Interviewer: The target is an MPN domain-containing protein from Candidatus Verstraetearchaeota.

Target sequence: MFKQVQISRDALEAFLEMCREMYPNENIMLIRGKIKGDKAVVSEFLIPPFSTYGKGFSGFSTHMIPFDLSIIGVAHSHPSGNASPSTEDLNYFYGRLMIIAGWPYAERDIRAYNSKGERLDITIL

Starting minibinder: MTREEVVEQQIRQARALLRAFARRNGVSPEEAERMEREAERLYRATGGEGLTFSRSSLREILEEVQ

A model of the two together, with the target as the first chain:
Amino acid sequence: MFKQVQISRDALEAFLEMCREMYPNENIMLIRGKIKGDKAVVSEFLIPPFSTYGKGFSGFSTHMIPFDLSIIGVAHSHPSGNASPSTEDLNYFYGRLMIIAGWPYAERDIRAYNSKGERLDITIL
Amino acid sequence: MTREEVVEQQIRQARALLRAFARRNGVSPEEAERMEREAERLYRATGGEGLTFSRSSLREILEEVQ
């Protein structure tokens, strides 16, 4: 079980900017990355294709995510400012990693969780 | 959400991604706007089933608008 998440500054800034652009609506992205031993290394956040939308979480269906081993999770924003996962977030957990950013979407407002809902440490590269 | 609503959301996301890329890489405002229009065209033409947006695809979009 990996214990930390490494995110490039370029990827982080792009994600947070998208969260700000979508405010007050929720922003939902796919996480591209790799699991390397004790770490998840996030390389970028991807715009989900229309095929992933449906009656799932916020109109987003995780079972429609294309098969791609480089997609390791889902990231989304909480306009409320609370970066803790809801029961619904955990029920619709996808992959190995969940990332949540809470308004106002500063670097300190991002959190990462594993499939058990346990918080992971984040290192910005 | 309807297909139209998803496509508008995707376009907002793509424009934000491109603006962040432009700021960090010194891309001119005119170049960034051309990239944004091409991304918008792609998402509308494909009905939201366009290519996954990544850093490598940004170069391709820039080349298509040159």

All structures and binding effects here are computed estimates that only experiments could confirm.

What does Q13K do in the binder's first helix?

Designer: It is predicted to weaken binding. Like the glutamine, lysine touches the target's M22 and I47 and hydrogen-bonds to N27 and the I28 backbone. It also reaches M29, but the binder's Q9 and G48 lose hydrogen bonds. A charge may sit poorly among these greasy side chains. We keep Q13.

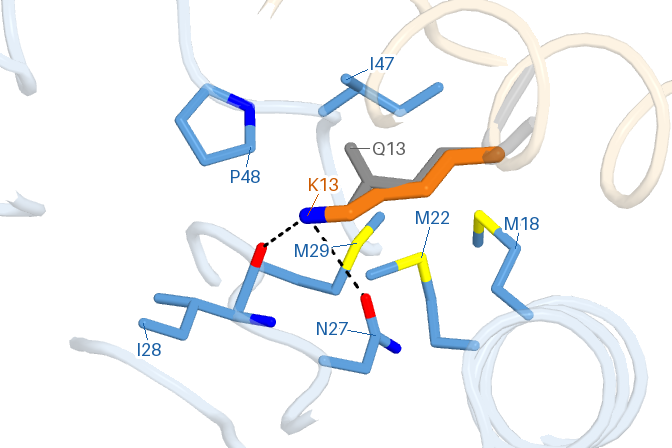
Q13K near the target's M22, N27 and I47, with the old side chain gray, the new one orange and target residues blue. Only one of the repeated predictions is pictured each time, with dashes for its possible hydrogen bonds; the text follows the consensus of the predictions, so the two can differ.

Interviewer: And A20Q, further along that helix?

Designer: The prediction is stronger binding, so this becomes the working design. Both residues rest against the target's A14 and E17, so the contacts don't explain the gain. Perhaps the longer polar side chain covers this acidic surface better.

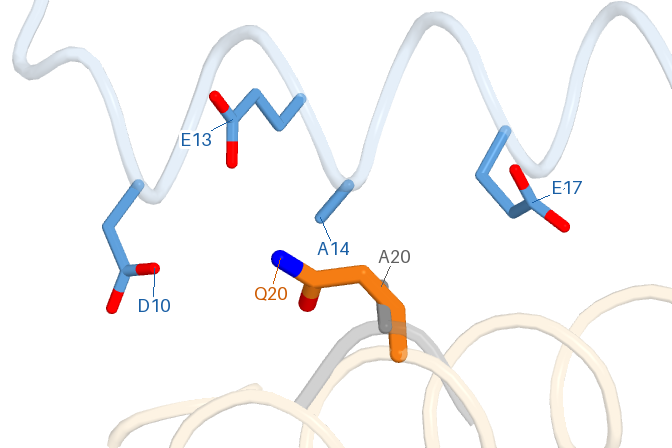
A20Q beside the target's D10, E13, A14 and E17.

Interviewer: What about G50W, in the binder's loop?

Designer: That is predicted to weaken binding, and we drop it. Tryptophan only grazes the target's P49, as glycine does, while the binder's R12 loses its salt bridge to the target's E21. The loop may need glycine's flexibility.

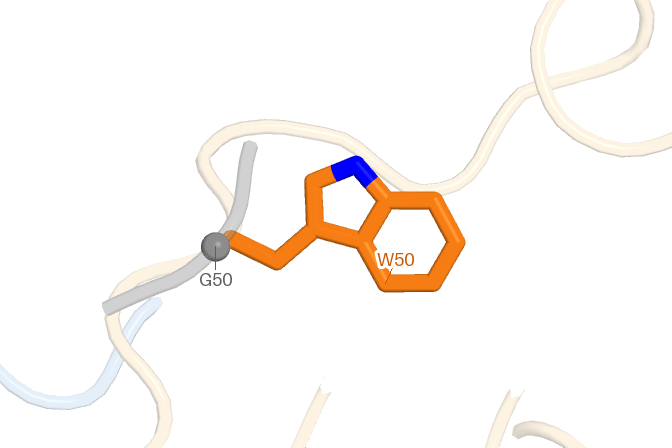
G50W, with no target residue close enough to be drawn.

Interviewer: How does R19A fare in the first helix?

Designer: Predicted binding weakens sharply. Arginine forms a salt bridge with the target's E21, whereas alanine makes no lasting contact, and the binder's G48 also loses its backbone hydrogen bond. The charge pair appears important, so R19 stays.

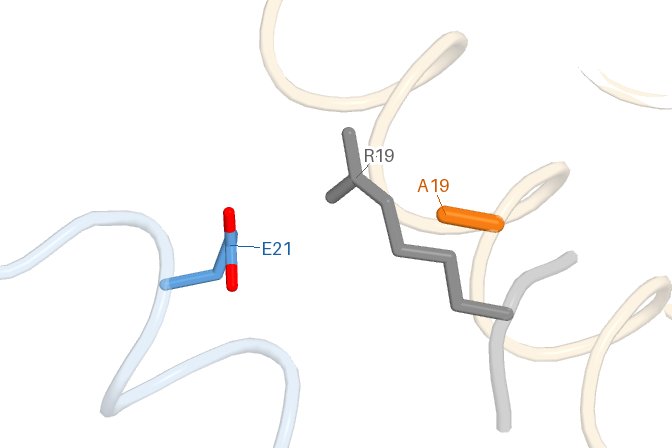
R19A opposite the target's E21.

Interviewer: Suppose that helix takes Q9V, A14N, Q20N and R23L together.

Designer: The variant is predicted to bind far more weakly and is set aside. It cannot be placed on the target with confidence, so its contacts are unknown. In the working design, Q9 hydrogen-bonds to the target's Y53 and R23 pairs with E17. Valine and leucine can do neither, but no single swap can be blamed.

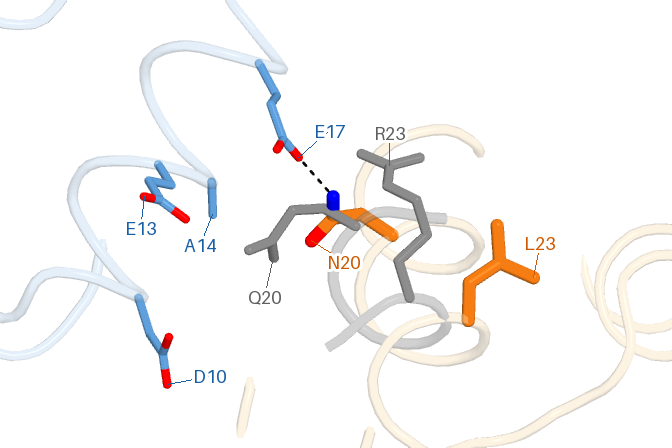
Q20N and R23L with the target's D10, E13, A14 and E17.

Interviewer: What happens with V6Y and A16K?

Designer: They are predicted to weaken binding greatly. Valine sits against the target's F50 and Y53, and tyrosine extends to T52, G59 and F60 as well. Lysine gains a hydrogen bond to the target's E21 backbone but gives up alanine's contact with E17. The whole binder shifts, and its R3 leaves the target's F50. One or both side chains may be too bulky, so we keep neither.

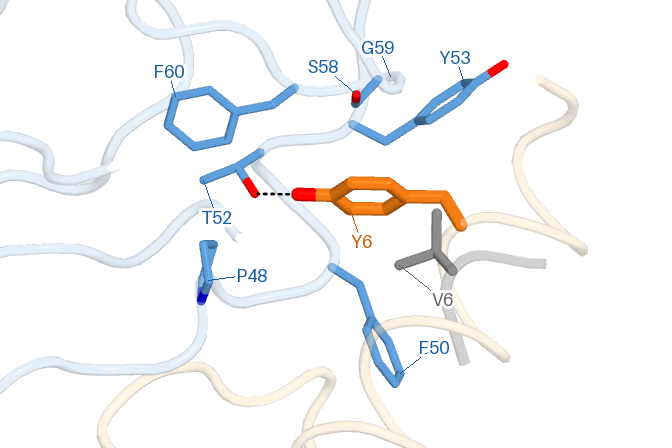
V6Y among the target's F50, T52, Y53 and F60.

Interviewer: And Q10V, also in the first helix?

Designer: Binding is expected to be much weaker. Glutamine lies against the target's I47 and hydrogen-bonds to the P48 backbone. Valine keeps I47 and adds Y53, but its side chain cannot make that bond, which probably helps anchor the helix. Q10 stays.

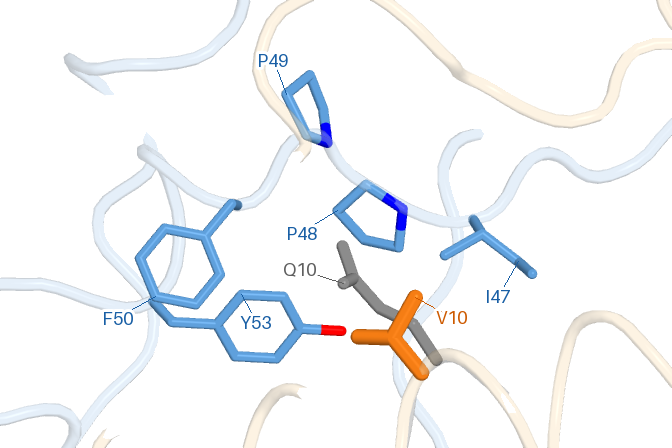
Q10V near the target's I47, P48 and Y53.

Interviewer: What does R59K do in the third helix?

Designer: It leaves predicted binding essentially unchanged. Neither residue holds a contact with the target, and the charge is the same. The working design keeps arginine.

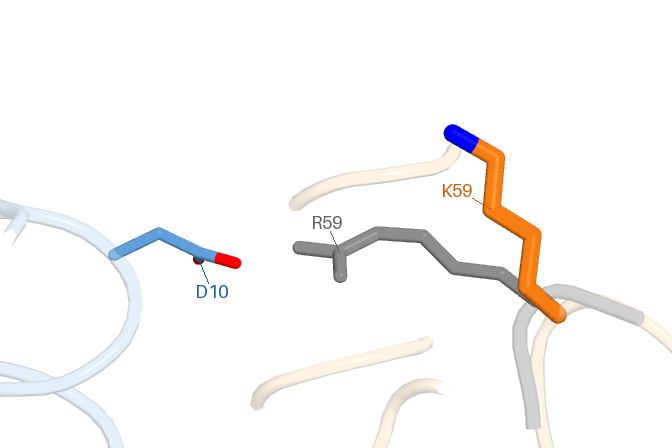
R59K with the target's D10.

Interviewer: How about Q10M?

Designer: Methionine is predicted to weaken binding, so it is dropped. It lies against the target's P49 and F50, giving up both I47 and the hydrogen bond to P48. As with valine, greasy contact seems a poor substitute for glutamine's amide.

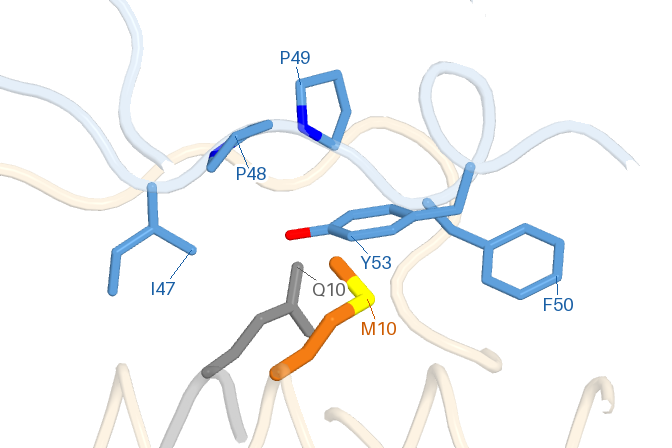
Q10M near the target's I47, P48, P49 and F50.

Interviewer: Take G48I with E49Q, in the loop.

Designer: Predicted binding is far weaker, and no reliable placement emerges. In the working design, G48 bonds backbone to backbone with the target's F50, while E49 touches F50 and hydrogen-bonds to the S51 backbone. Branched isoleucine might distort the loop, though the two effects can't be separated. We keep neither.

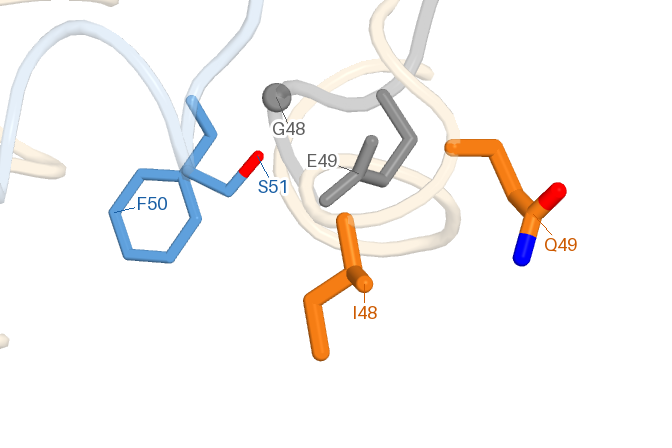
G48I and E49Q beside the target's F50 and S51.

Interviewer: What comes of Q20H?

Designer: Binding is predicted to stay about the same. Histidine keeps the target's A14 and E17, touches E13 and adds hydrogen bonds to D10 and E17. Those extra contacts bring no clear gain, possibly because the acids must shed water to make them. Q20 remains.

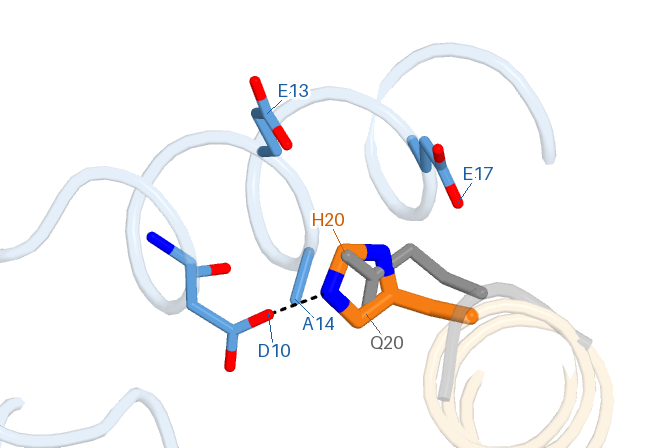
Q20H facing the target's D10, E13, A14 and E17.

Interviewer: Now Q13L, R24S, T52V and R55Q, spread across the binder?

Designer: Together they are predicted to strengthen binding, and all four enter the working design. Leucine gives up glutamine's hydrogen bonds and nestles against the target's M18, M22 and I47, a plausible hydrophobic match. S24 and Q55 replace salt bridges with hydrogen bonds to the target's D10, and Q55 preserves a backbone bond to E44. V52 loses threonine's contact with the target's L46, while the binder's R19 gains a salt bridge to E17. The credit belongs to the group.

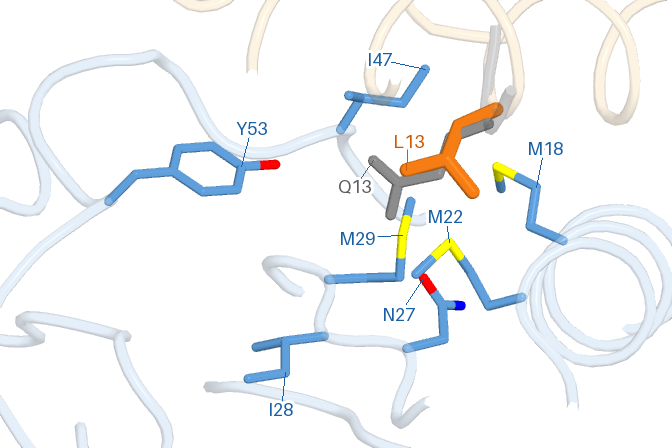
Q13L among the target's M18, M22, N27 and I47.

Interviewer: What about L17M in the first helix with Y43I in the second?

Designer: This pair is predicted to strengthen binding, and we carry both forward. Leucine touches the target's M18, and flexible methionine reaches I47 too. Isoleucine loses tyrosine's glancing contact with I47. Meanwhile the binder's F53 settles against I47, and Q20 hydrogen-bonds to the target's D10. The hydrophobic patch may be better filled, though neither swap is tested alone.

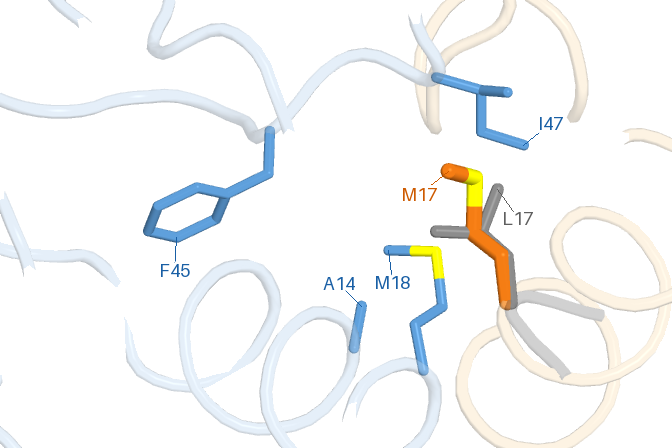
L17M near the target's A14, M18, F45 and I47.

Interviewer: How does Q10V behave in this working design?

Designer: Again it is predicted to weaken binding greatly. Valine still touches the target's I47, but the P48 hydrogen bond disappears, as does the one from the binder's Q20 to D10. The same result in two settings argues for keeping glutamine.

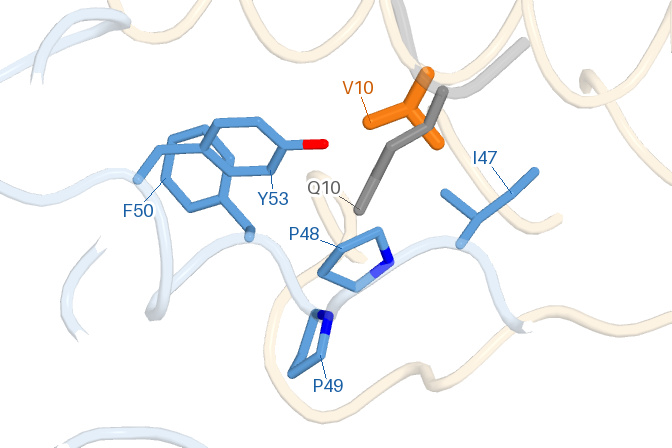
Q10V beside the target's I47, P48 and P49.

Interviewer: And R12K with S56R, in the first and third helices?

Designer: Much weaker binding is predicted, so both are dropped. R12 makes a salt bridge and a hydrogen bond with the target's E21, whereas lysine merely rests against it despite having the same charge. S56 hydrogen-bonds to the target's E44 through backbone and side chain, but arginine only brushes it. Either loss could matter, and both suggest that geometry counts alongside charge.

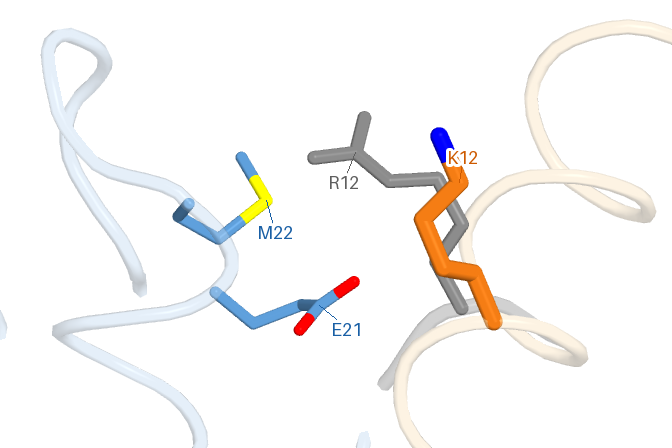
R12K near the target's E21 and M22.

Interviewer: What do L13Q, Q20A, N25D and V52Q do?

Designer: They weaken predicted binding substantially, and the working design stands. Q13 keeps leucine's neighbours and regains a hydrogen bond to the target's N27. Q52 touches the target's L46 and P49, as V52 by now does. A20 loses the hydrogen bond to the target's D10, and D25 puts a negative charge near that same acid, where asparagine has no lasting contact. Repulsion and the reversal of A20Q are plausible causes, but neither is isolated here.

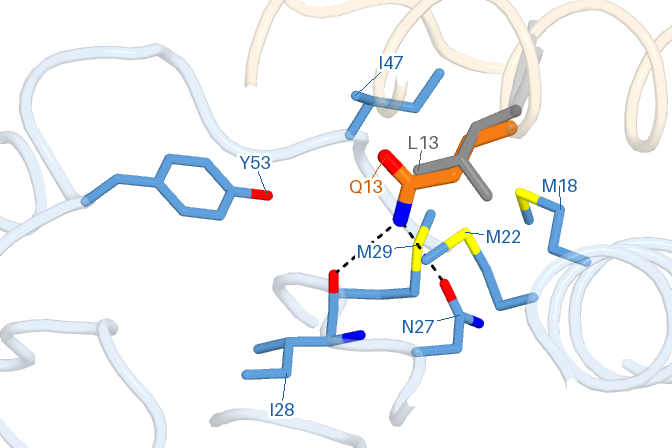
L13Q among the target's M18, M22, N27 and I47.

Interviewer: Which design comes out best overall?

Designer: The one carrying Q13L, L17M, A20Q, R24S, Y43I, T52V and R55Q. It is predicted to bind far more strongly than the starting design, with a confidently modelled interface.

Its sequence: MTREEVVEQQIRLARAMLRQFARSNGVSPEEAERMEREAERLIRATGGEGLVFSQSSLREILEEVQ

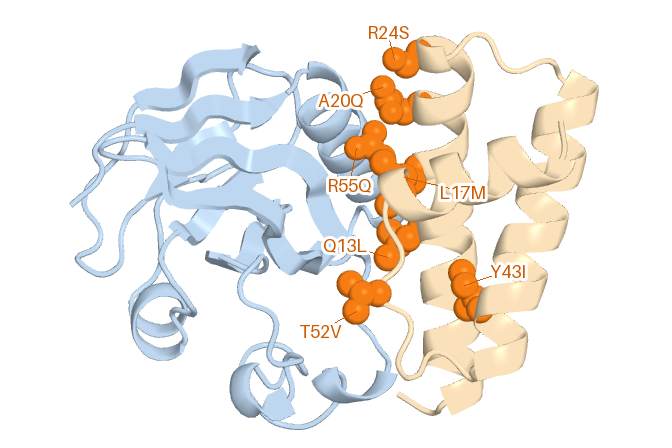
The final complex, with the target pale blue, the binder pale orange and side chains that differ from the start as orange spheres.

Interviewer: So what does this target want from a binder?

Designer: The predictions favor a helix that lays hydrophobic side chains, here L13 and M17, over the target's M18, M22 and I47, with glutamine at binder position 10 bonding to the P48 backbone. Along the acidic edge, they favor arginines at binder positions 12 and 19 for the target's E21 and E17, and glutamine or histidine at 20, near D10.

The favored design also keeps V6 and A16 compact. Its loop and third helix follow the target closely, with G48 bonding to the target's F50, F53 to I47, and S54, Q55 and S56 to E44.

The predictions argue against a hydrophobic residue at binder position 10, lysine at 13, alanine at 19 and tryptophan at 50. With less certainty, since these swaps come in groups, they also disfavor lysine at 12, bulk at 6, 16, 48 or 56, and an acid near the target's D10.